Mutating a nanobody against an Alteromonas McjB domain protein

The target is the microcin J25-processing protein McjB C-terminal domain-containing protein from Alteromonas: MLLNIVANWFYGVNWSVINSRQSRNSSGQEMKWFLVAWFKLAKWHLTINYRAYSVWRHEVVSPCHDLVISSSEGIDPMALIKQVDLAADHHLFKLNSLRRCVVQREMLVRNGVPATLHFGAYSKLGDTKVKCWLDVGGKLLNENPSEIAKYKELDLSKPKGIDWLAFLL

The starting nanobody, numbered sequentially like the target: QVQLQESGGGLVQAGGSLRLSCAASGSRDSFRNMGWYRQAPGKEREFVAAIKRGGKTKYADSVKGRFTISRDNAKNTVYLQMNSLKPEDTAVYYCAVFDNNDDITLYWGQGTQVTVSS

This is the structural model for those sequences.
Amino acid sequence: MLLNIVANWFYGVNWSVINSRQSRNSSGQEMKWFLVAWFKLAKWHLTINYRAYSVWRHEVVSPCHDLVISSSEGIDPMALIKQVDLAADHHLFKLNSLRRCVVQREMLVRNGVPATLHFGAYSKLGDTKVKCWLDVGGKLLNENPSEIAKYKELDLSKPKGIDWLAFLL
Amino acid sequence: QVQLQESGGGLVQAGGSLRLSCAASGSRDSFRNMGWYRQAPGKEREFVAAIKRGGKTKYADSVKGRFTISRDNAKNTVYLQMNSLKPEDTAVYYCAVFDNNDDITLYWGQGTQVTVSS
């Protein structure tokens, strides 16, 4: 239940301890990212499930190349990505690559790190595999390039046909 | 191992109706998303209709108002009621089921022929 999650957040989390750890070491920063990611994953899961693609399309099709106002200081994109995945693994919902990538991108961009979503498909034994992945500063940080090469990229900016796929994810 | 069984296709006159069914079986209790696609001879497979577990639906523009998708979650079955059929609706209709709890996998049925005579 959403109320139980919120109540556990308010009553089970010591904000002063979290803030103190963040100021002392990188473990505090990773704990903050985990917690932020957990709630963003819940929000995006419900958004993707129940809102029209037109509402959340901008997080899927917009390149981030113009976000050069980032702090050059101290953000490890791989560490942030891994905290989102850790939060997803310990979640109440089952969170596929789309939900993970949307949250990873949102948090990277908010920390001044440009990232772009990609969507691909390939057929294996009659079935179709679909995957979302990130390009972070032109690199595939959390993906095996030989596996990604199997996928034929879908152009998410084209309106025909893609809205129904987004609806089903 | 997911298996999809389509039924309800056939020959019908223009203006007629057909009801397609697709029963999903395997280790899954319920799939989140189910849908129908179709492929006419010499054309690419195209989206027809989809329905989420919660009941929200989406239709291709070419079938809106004529086709109705529904599902029975207890039977893991999706239905397509096709009314006011036109010769351009003639195609092989494929059931599709999304397993998106882990990696996103789209499972396809074998297809059922729908032929609409003028």

All structures and binding effects here are computed predictions, not laboratory measurements.

The first trial combines F31D in CDR1 with D102Y in CDR3, and the pair is expected to enhance affinity. Binder position 31 makes no lasting target contact as either Phe or Asp. At 102, the old Asp grazes the target's Lys94 and Asn96, while the larger, uncharged Tyr brushes Leu95, Asn96 and Ser97. Such light contacts do not explain the gain, and neither mutation can be credited alone. Both enter the running best.

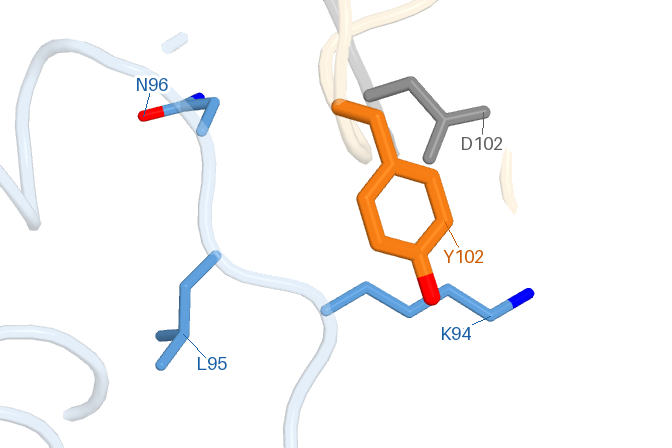
D102Y near the target's Lys94, Leu95 and Asn96, with the old side chain in gray, the new one in orange and target residues in blue. These views use one predicted model apiece and draw its polar contacts as dashes; the description keeps to bonds found in a majority of the models.

Trial 2 makes L106P in CDR3, which is expected to reduce affinity sharply. The binder's Leu106 rests against the target's Thr128, and their backbones share a hydrogen bond. With proline, the complex cannot be modelled reliably. Proline lacks a backbone NH and restricts the chain's shape, so it probably disrupts this pairing with a target strand. Leucine stays.

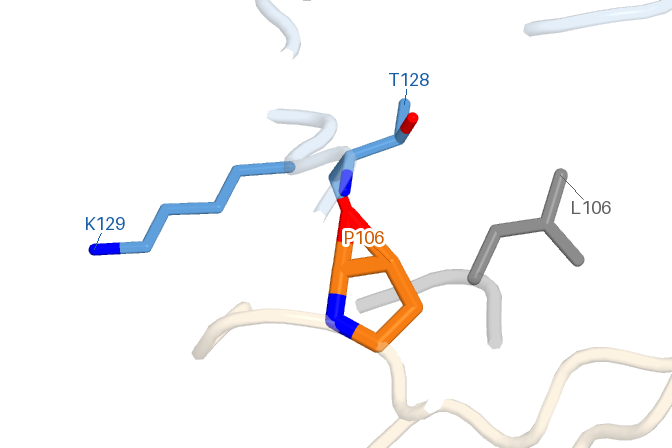
L106P with the target's Thr128 and Lys129.

I104S, also in CDR3, is trial 3, and the expected result is reduced affinity. The binder's Ile104 nestles against the target's Asn96, Val130 and Leu169, with a backbone hydrogen bond to Val130. Serine keeps that bond and adds one to Asn96, but gives up the packing. The nanobody also shifts, and its Asn33 loses hold of the target's Leu168. Serine is probably too small to fill the site, and it is dropped.

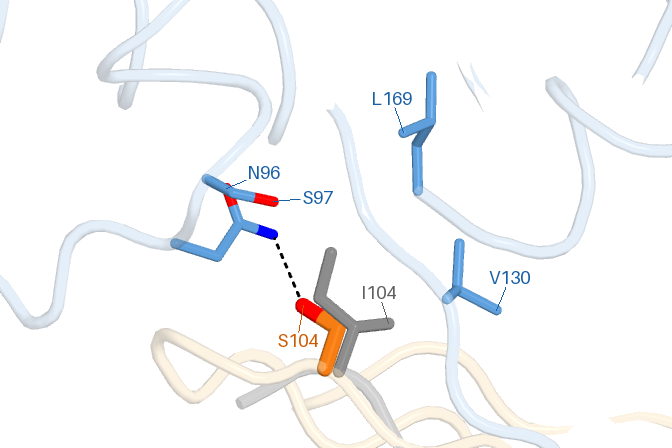
I104S among the target's Asn96, Ser97, Val130 and Leu169.

Trial 4 pairs K52I in CDR2 with Y107L in CDR3, for a large expected reduction in affinity. The binder's Lys52 lies against the target's Phe167 and hydrogen bonds to the backbones of Asn49 and Phe167. Isoleucine cannot make those side-chain bonds and has no stable contact. At binder position 107, leucine only skims the target's Asp127, where tyrosine sat firmly. The nanobody shifts and loses contacts around the target's Trp164, Phe167 and Leu168. Either mutation could contribute, and neither is kept.

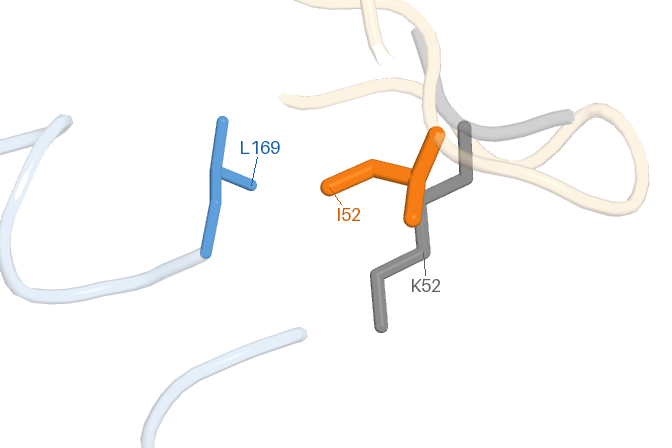
K52I near the target's Leu169, with the old binder laid onto the new pose.

In trial 5, N33M in CDR1 together with Y107L is expected to reduce affinity greatly. The binder's Asn33 leans on the target's Leu168 and hydrogen bonds to its backbone, a role methionine is poorly equipped for, while Tyr107 meets the target's Asp127. The variant yields no trustworthy arrangement, so its new contacts are unknown. Y107L has now featured in two steep declines, but never by itself, which leaves its share uncertain. Both mutations are discarded.

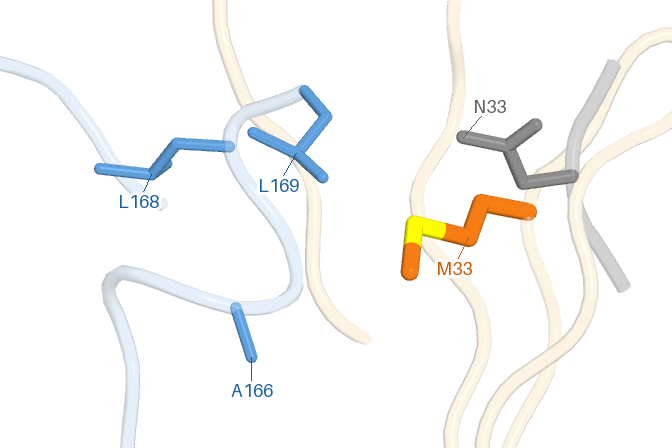
N33M with the target's Ala166, Leu168 and Leu169.

Trial 6, I104E, is expected to leave affinity about unchanged. The binder's glutamate keeps the backbone bond to the target's Val130 and the contact with Asn96. It trades isoleucine's packing against Val130 and Leu169 for contact with Ser97, including hydrogen bonds to its side chain and backbone. Unlike serine, glutamate may be long enough to occupy the site and make up for the lost nonpolar contact. The running best retains Ile104.

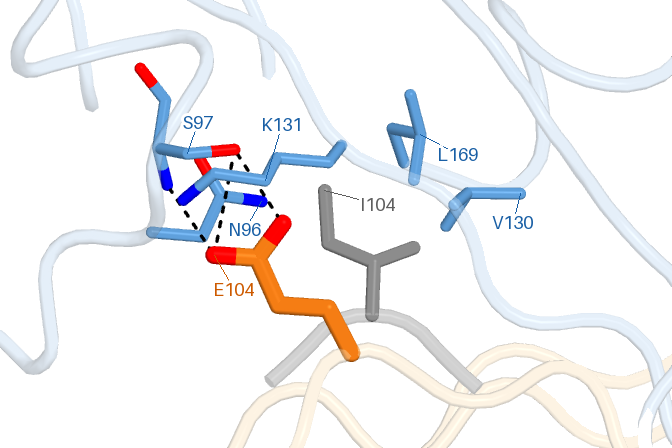
I104E among the target's Asn96, Ser97, Val130, Lys131 and Leu169.

With F98V in CDR3, trial 7 is expected to enhance affinity. The binder's Phe98 touches the target's Leu165, Leu168 and Leu169, whereas valine reaches only Leu168. Its neighbors gain, however: the binder's Tyr37 now meets Leu168, Asn100 hydrogen bonds to the target's Asn96, and Thr105 settles against the target's Asp127. A smaller nonpolar side chain may let the surrounding surfaces fit together more closely. Val98 joins the running best.

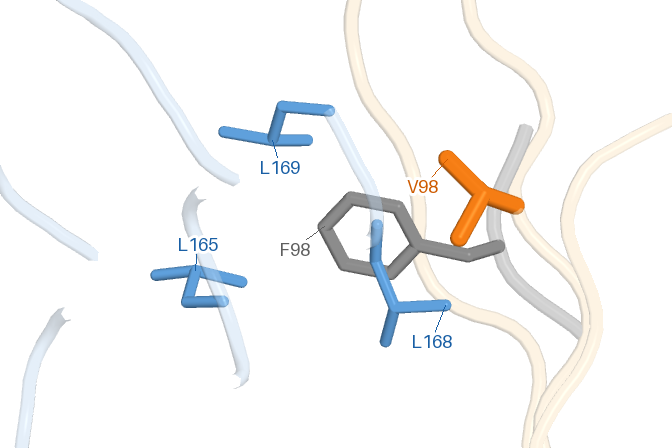
F98V beside the target's Leu165, Leu168 and Leu169.

Trial 8 tests K52I alone, and it is expected to reduce affinity. In the running best, Lys52 lies against the target's Asn49 and Phe167 and hydrogen bonds to the Phe167 backbone. Isoleucine merely brushes Ala166 and Phe167. The binder's Asn33 switches its hydrogen bond from the target's Leu168 to Phe167, and Tyr37 also leaves Leu168. Lysine's long reach and polar tip seem to keep this region aligned, and it stays.

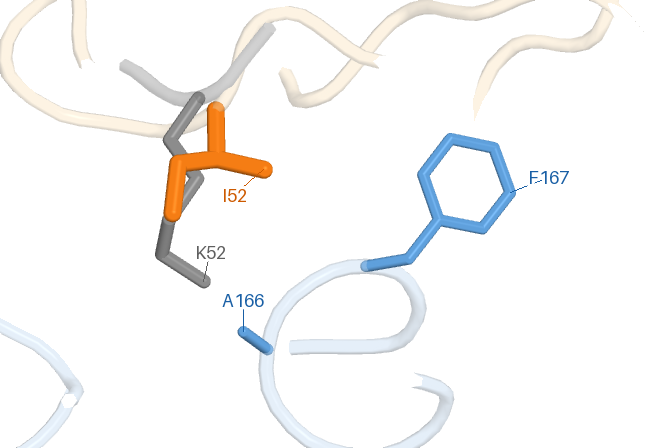
K52I near the target's Ala166 and Phe167, with the old binder laid onto the new pose.

Two CDR3 mutations, N101G and T105K, make up trial 9, with reduced affinity expected. The binder's Asn101 hydrogen bonds to the target's Lys94, while glycine only grazes Asn96. The binder's Thr105 fits against the target's Asp127 and Lys129 and hydrogen bonds to the latter. Lysine makes just faint contact with Thr128 and Lys129, perhaps because the positive charges repel. A new salt bridge from the binder's Asp103 to the target's Lys131 apparently falls short of compensating, and the pair is set aside.

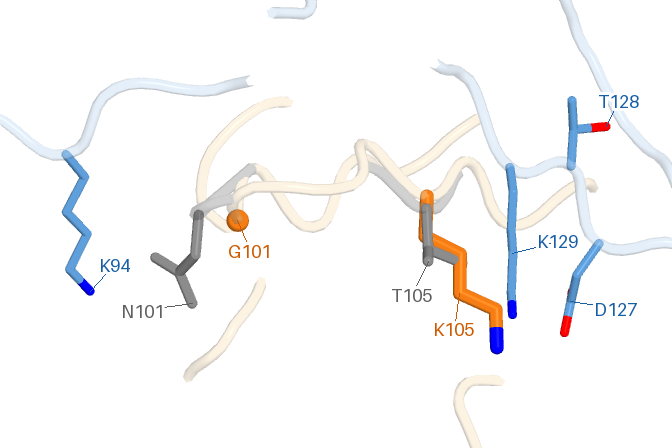
T105K and N101G with the target's Lys94, Asp127, Thr128 and Lys129.

Trial 10 introduces T105D, which is expected to reduce affinity. The binder's aspartate forms a salt bridge with the target's Lys129 but loses threonine's contact with Asp127, and the adjacent Leu106 leaves the target's Leu165. With an acidic and a basic target residue so close, either charge on the binder may meet a like charge. Small, neutral threonine appears to suit both, and it remains.

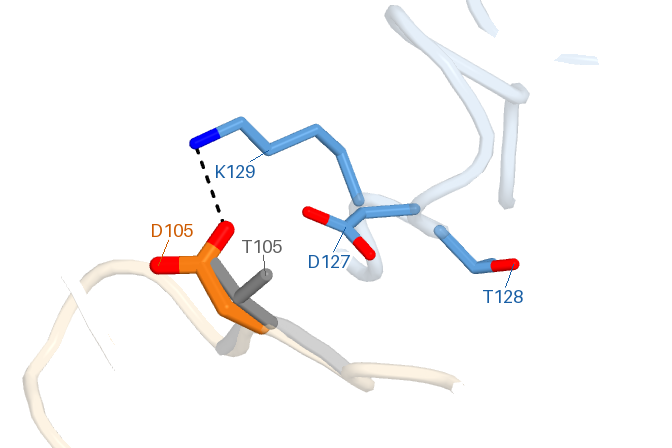
T105D beside the target's Asp127, Thr128 and Lys129.

For trial 11, D29N in CDR1, little change in affinity is expected. The binder's Asp29 only skims the target's Lys94, and asparagine has no persistent contact. The charge seems to matter little at this edge of the interface, and the mutation is not adopted.

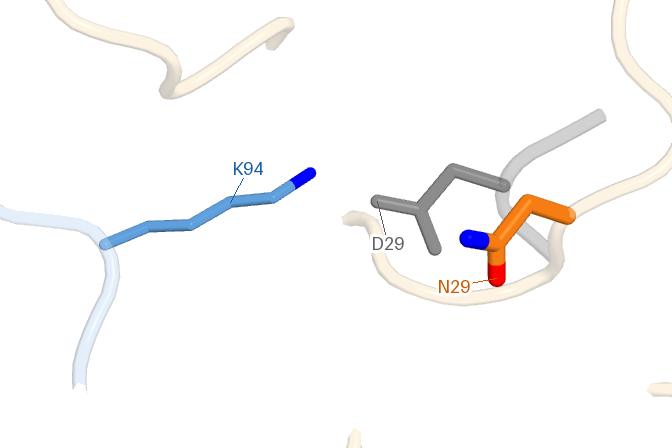
D29N near the target's Lys94.

Trial 12 combines I104F and T105N, which together are expected to reduce affinity. The binder's Phe104 preserves isoleucine's contacts and also reaches the target's Leu98. Asn105, though, loses threonine's packing and its hydrogen bond to the target's Lys129. Nearby, the binder's Asn100 and Leu106 lose their packing against the target's Leu169 and Leu165, respectively. The loss of threonine is a plausible cause, but crowding by the ring cannot be excluded. Neither mutation goes forward.

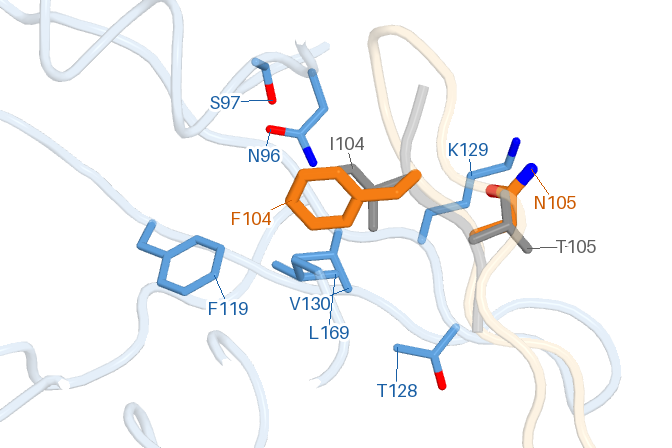
I104F and T105N with the target's Asn96, Ser97, Phe119, Thr128, Lys129, Val130 and Leu169.

T57S in CDR2, trial 13, is expected to have little effect on affinity. Both residues make only glancing contact with the target's Phe167, so threonine's extra methyl group probably adds little. The running best is unchanged.

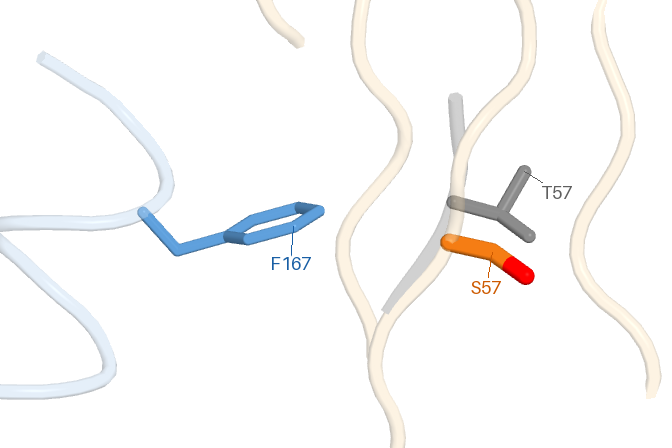
T57S near the target's Phe167.

Trial 14 makes I51T in CDR2, and the expected affinity is about the same. Isoleucine and the more polar threonine both sit at the fringe of the target's Phe167. Elsewhere, the binder's Asn101 gains packing against the target's Lys94, while Lys52 loses it against the target's Asn49, changes that may cancel. Ile51 is retained.

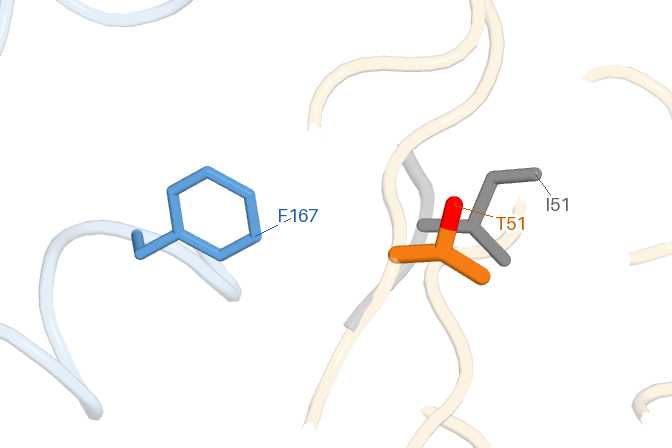
I51T near the target's Phe167.

In trial 15, K52D and Y107F are jointly expected to reduce affinity. The binder's Phe107 still rests on the target's Asp127, as tyrosine did. Asp52, however, loses lysine's contacts with the target's Asn49 and Phe167, and the binder's Asn33 and Ala50 come away from Leu168. A short, acidic side chain cannot donate lysine's hydrogen bond to a backbone carbonyl. The resemblance to K52I points toward position 52, though it does not clear Y107F. Both are left out.

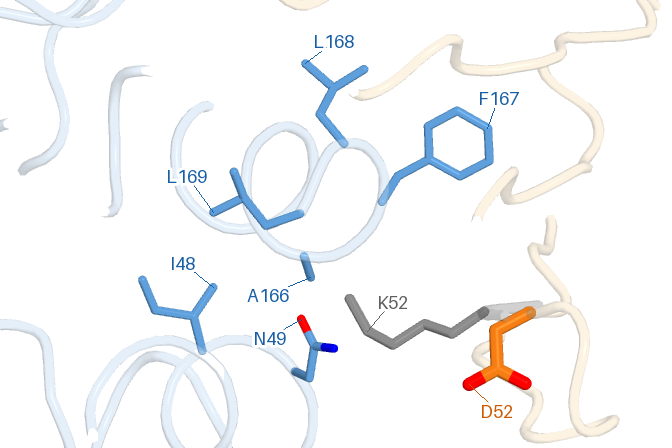
K52D with the target's Ile48, Asn49, Ala166, Phe167, Leu168 and Leu169.

Trial 16 makes L106I in CDR3 and is expected to enhance affinity. Unlike proline, isoleucine has a backbone NH, and the bond with the target's Thr128 survives. The side chain's contact moves from the target's Leu165 to Val130. Isoleucine branches close to the backbone and favors extended chains, which may suit pairing with this strand. The binder's Tyr102 also gains a backbone bond with the target's Ser97, although that appeared in less successful variants too. Ile106 is kept.

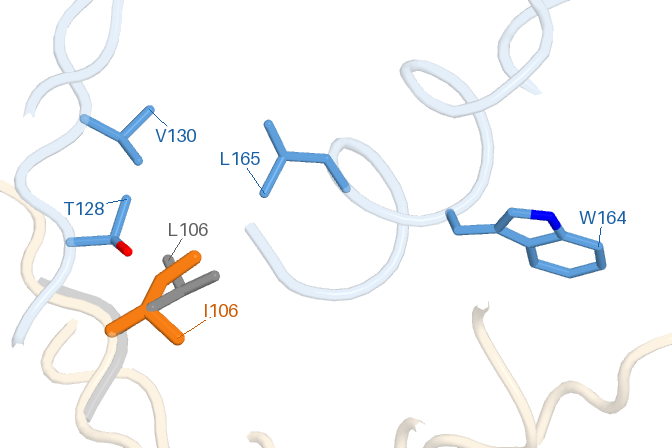
L106I among the target's Thr128, Val130, Trp164 and Leu165.

The best design overall carries F31D, F98V, D102Y and L106I. It is expected to have much higher affinity than the starting nanobody, and its interface is modelled with confidence.

Its sequence is: QVQLQESGGGLVQAGGSLRLSCAASGSRDSDRNMGWYRQAPGKEREFVAAIKRGGKTKYADSVKGRFTISRDNAKNTVYLQMNSLKPEDTAVYYCAVVDNNYDITIYWGQGTQVTVSS

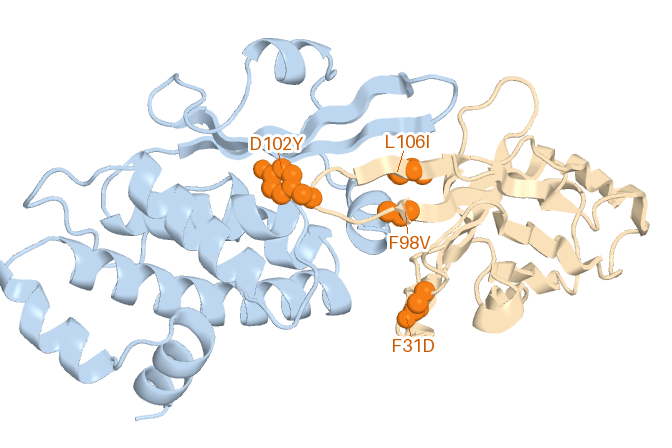
The final complex, with the target in pale blue, the binder in pale orange and side chains that differ from the start as orange spheres.

The predictions favor a binder that holds two parts of this target. One is the strand from Asp127 to Lys131, where binder positions 104 and 106 make backbone hydrogen bonds. Position 104 suits a side chain with some bulk, such as Ile or Glu, 105 a neutral Thr, and 106 a branched, nonpolar Ile. An aromatic ring at 107 maintains contact with the target's Asp127. Beside this strand, the binder's Tyr102, adopted along with Asp31, ends up against the target's Ser97 and Arg100 and hydrogen bonds to Glu143.

The other is the target's nonpolar C-terminal stretch, including Trp164, Phe167 and Leu168. The binder's Tyr37, Phe47, Ala50 and Lys58 cover it, a compact Val is preferred to Phe at 98, and Asn33 and the long Lys52 hydrogen bond to its backbone. Binder positions 29, 51 and 57 tolerate the modest changes tried. The predictions argue against proline at 106, a very small residue at 104, a charge at 105 and shorter replacements for Lys52, and they suggest caution with the combinations containing Leu107.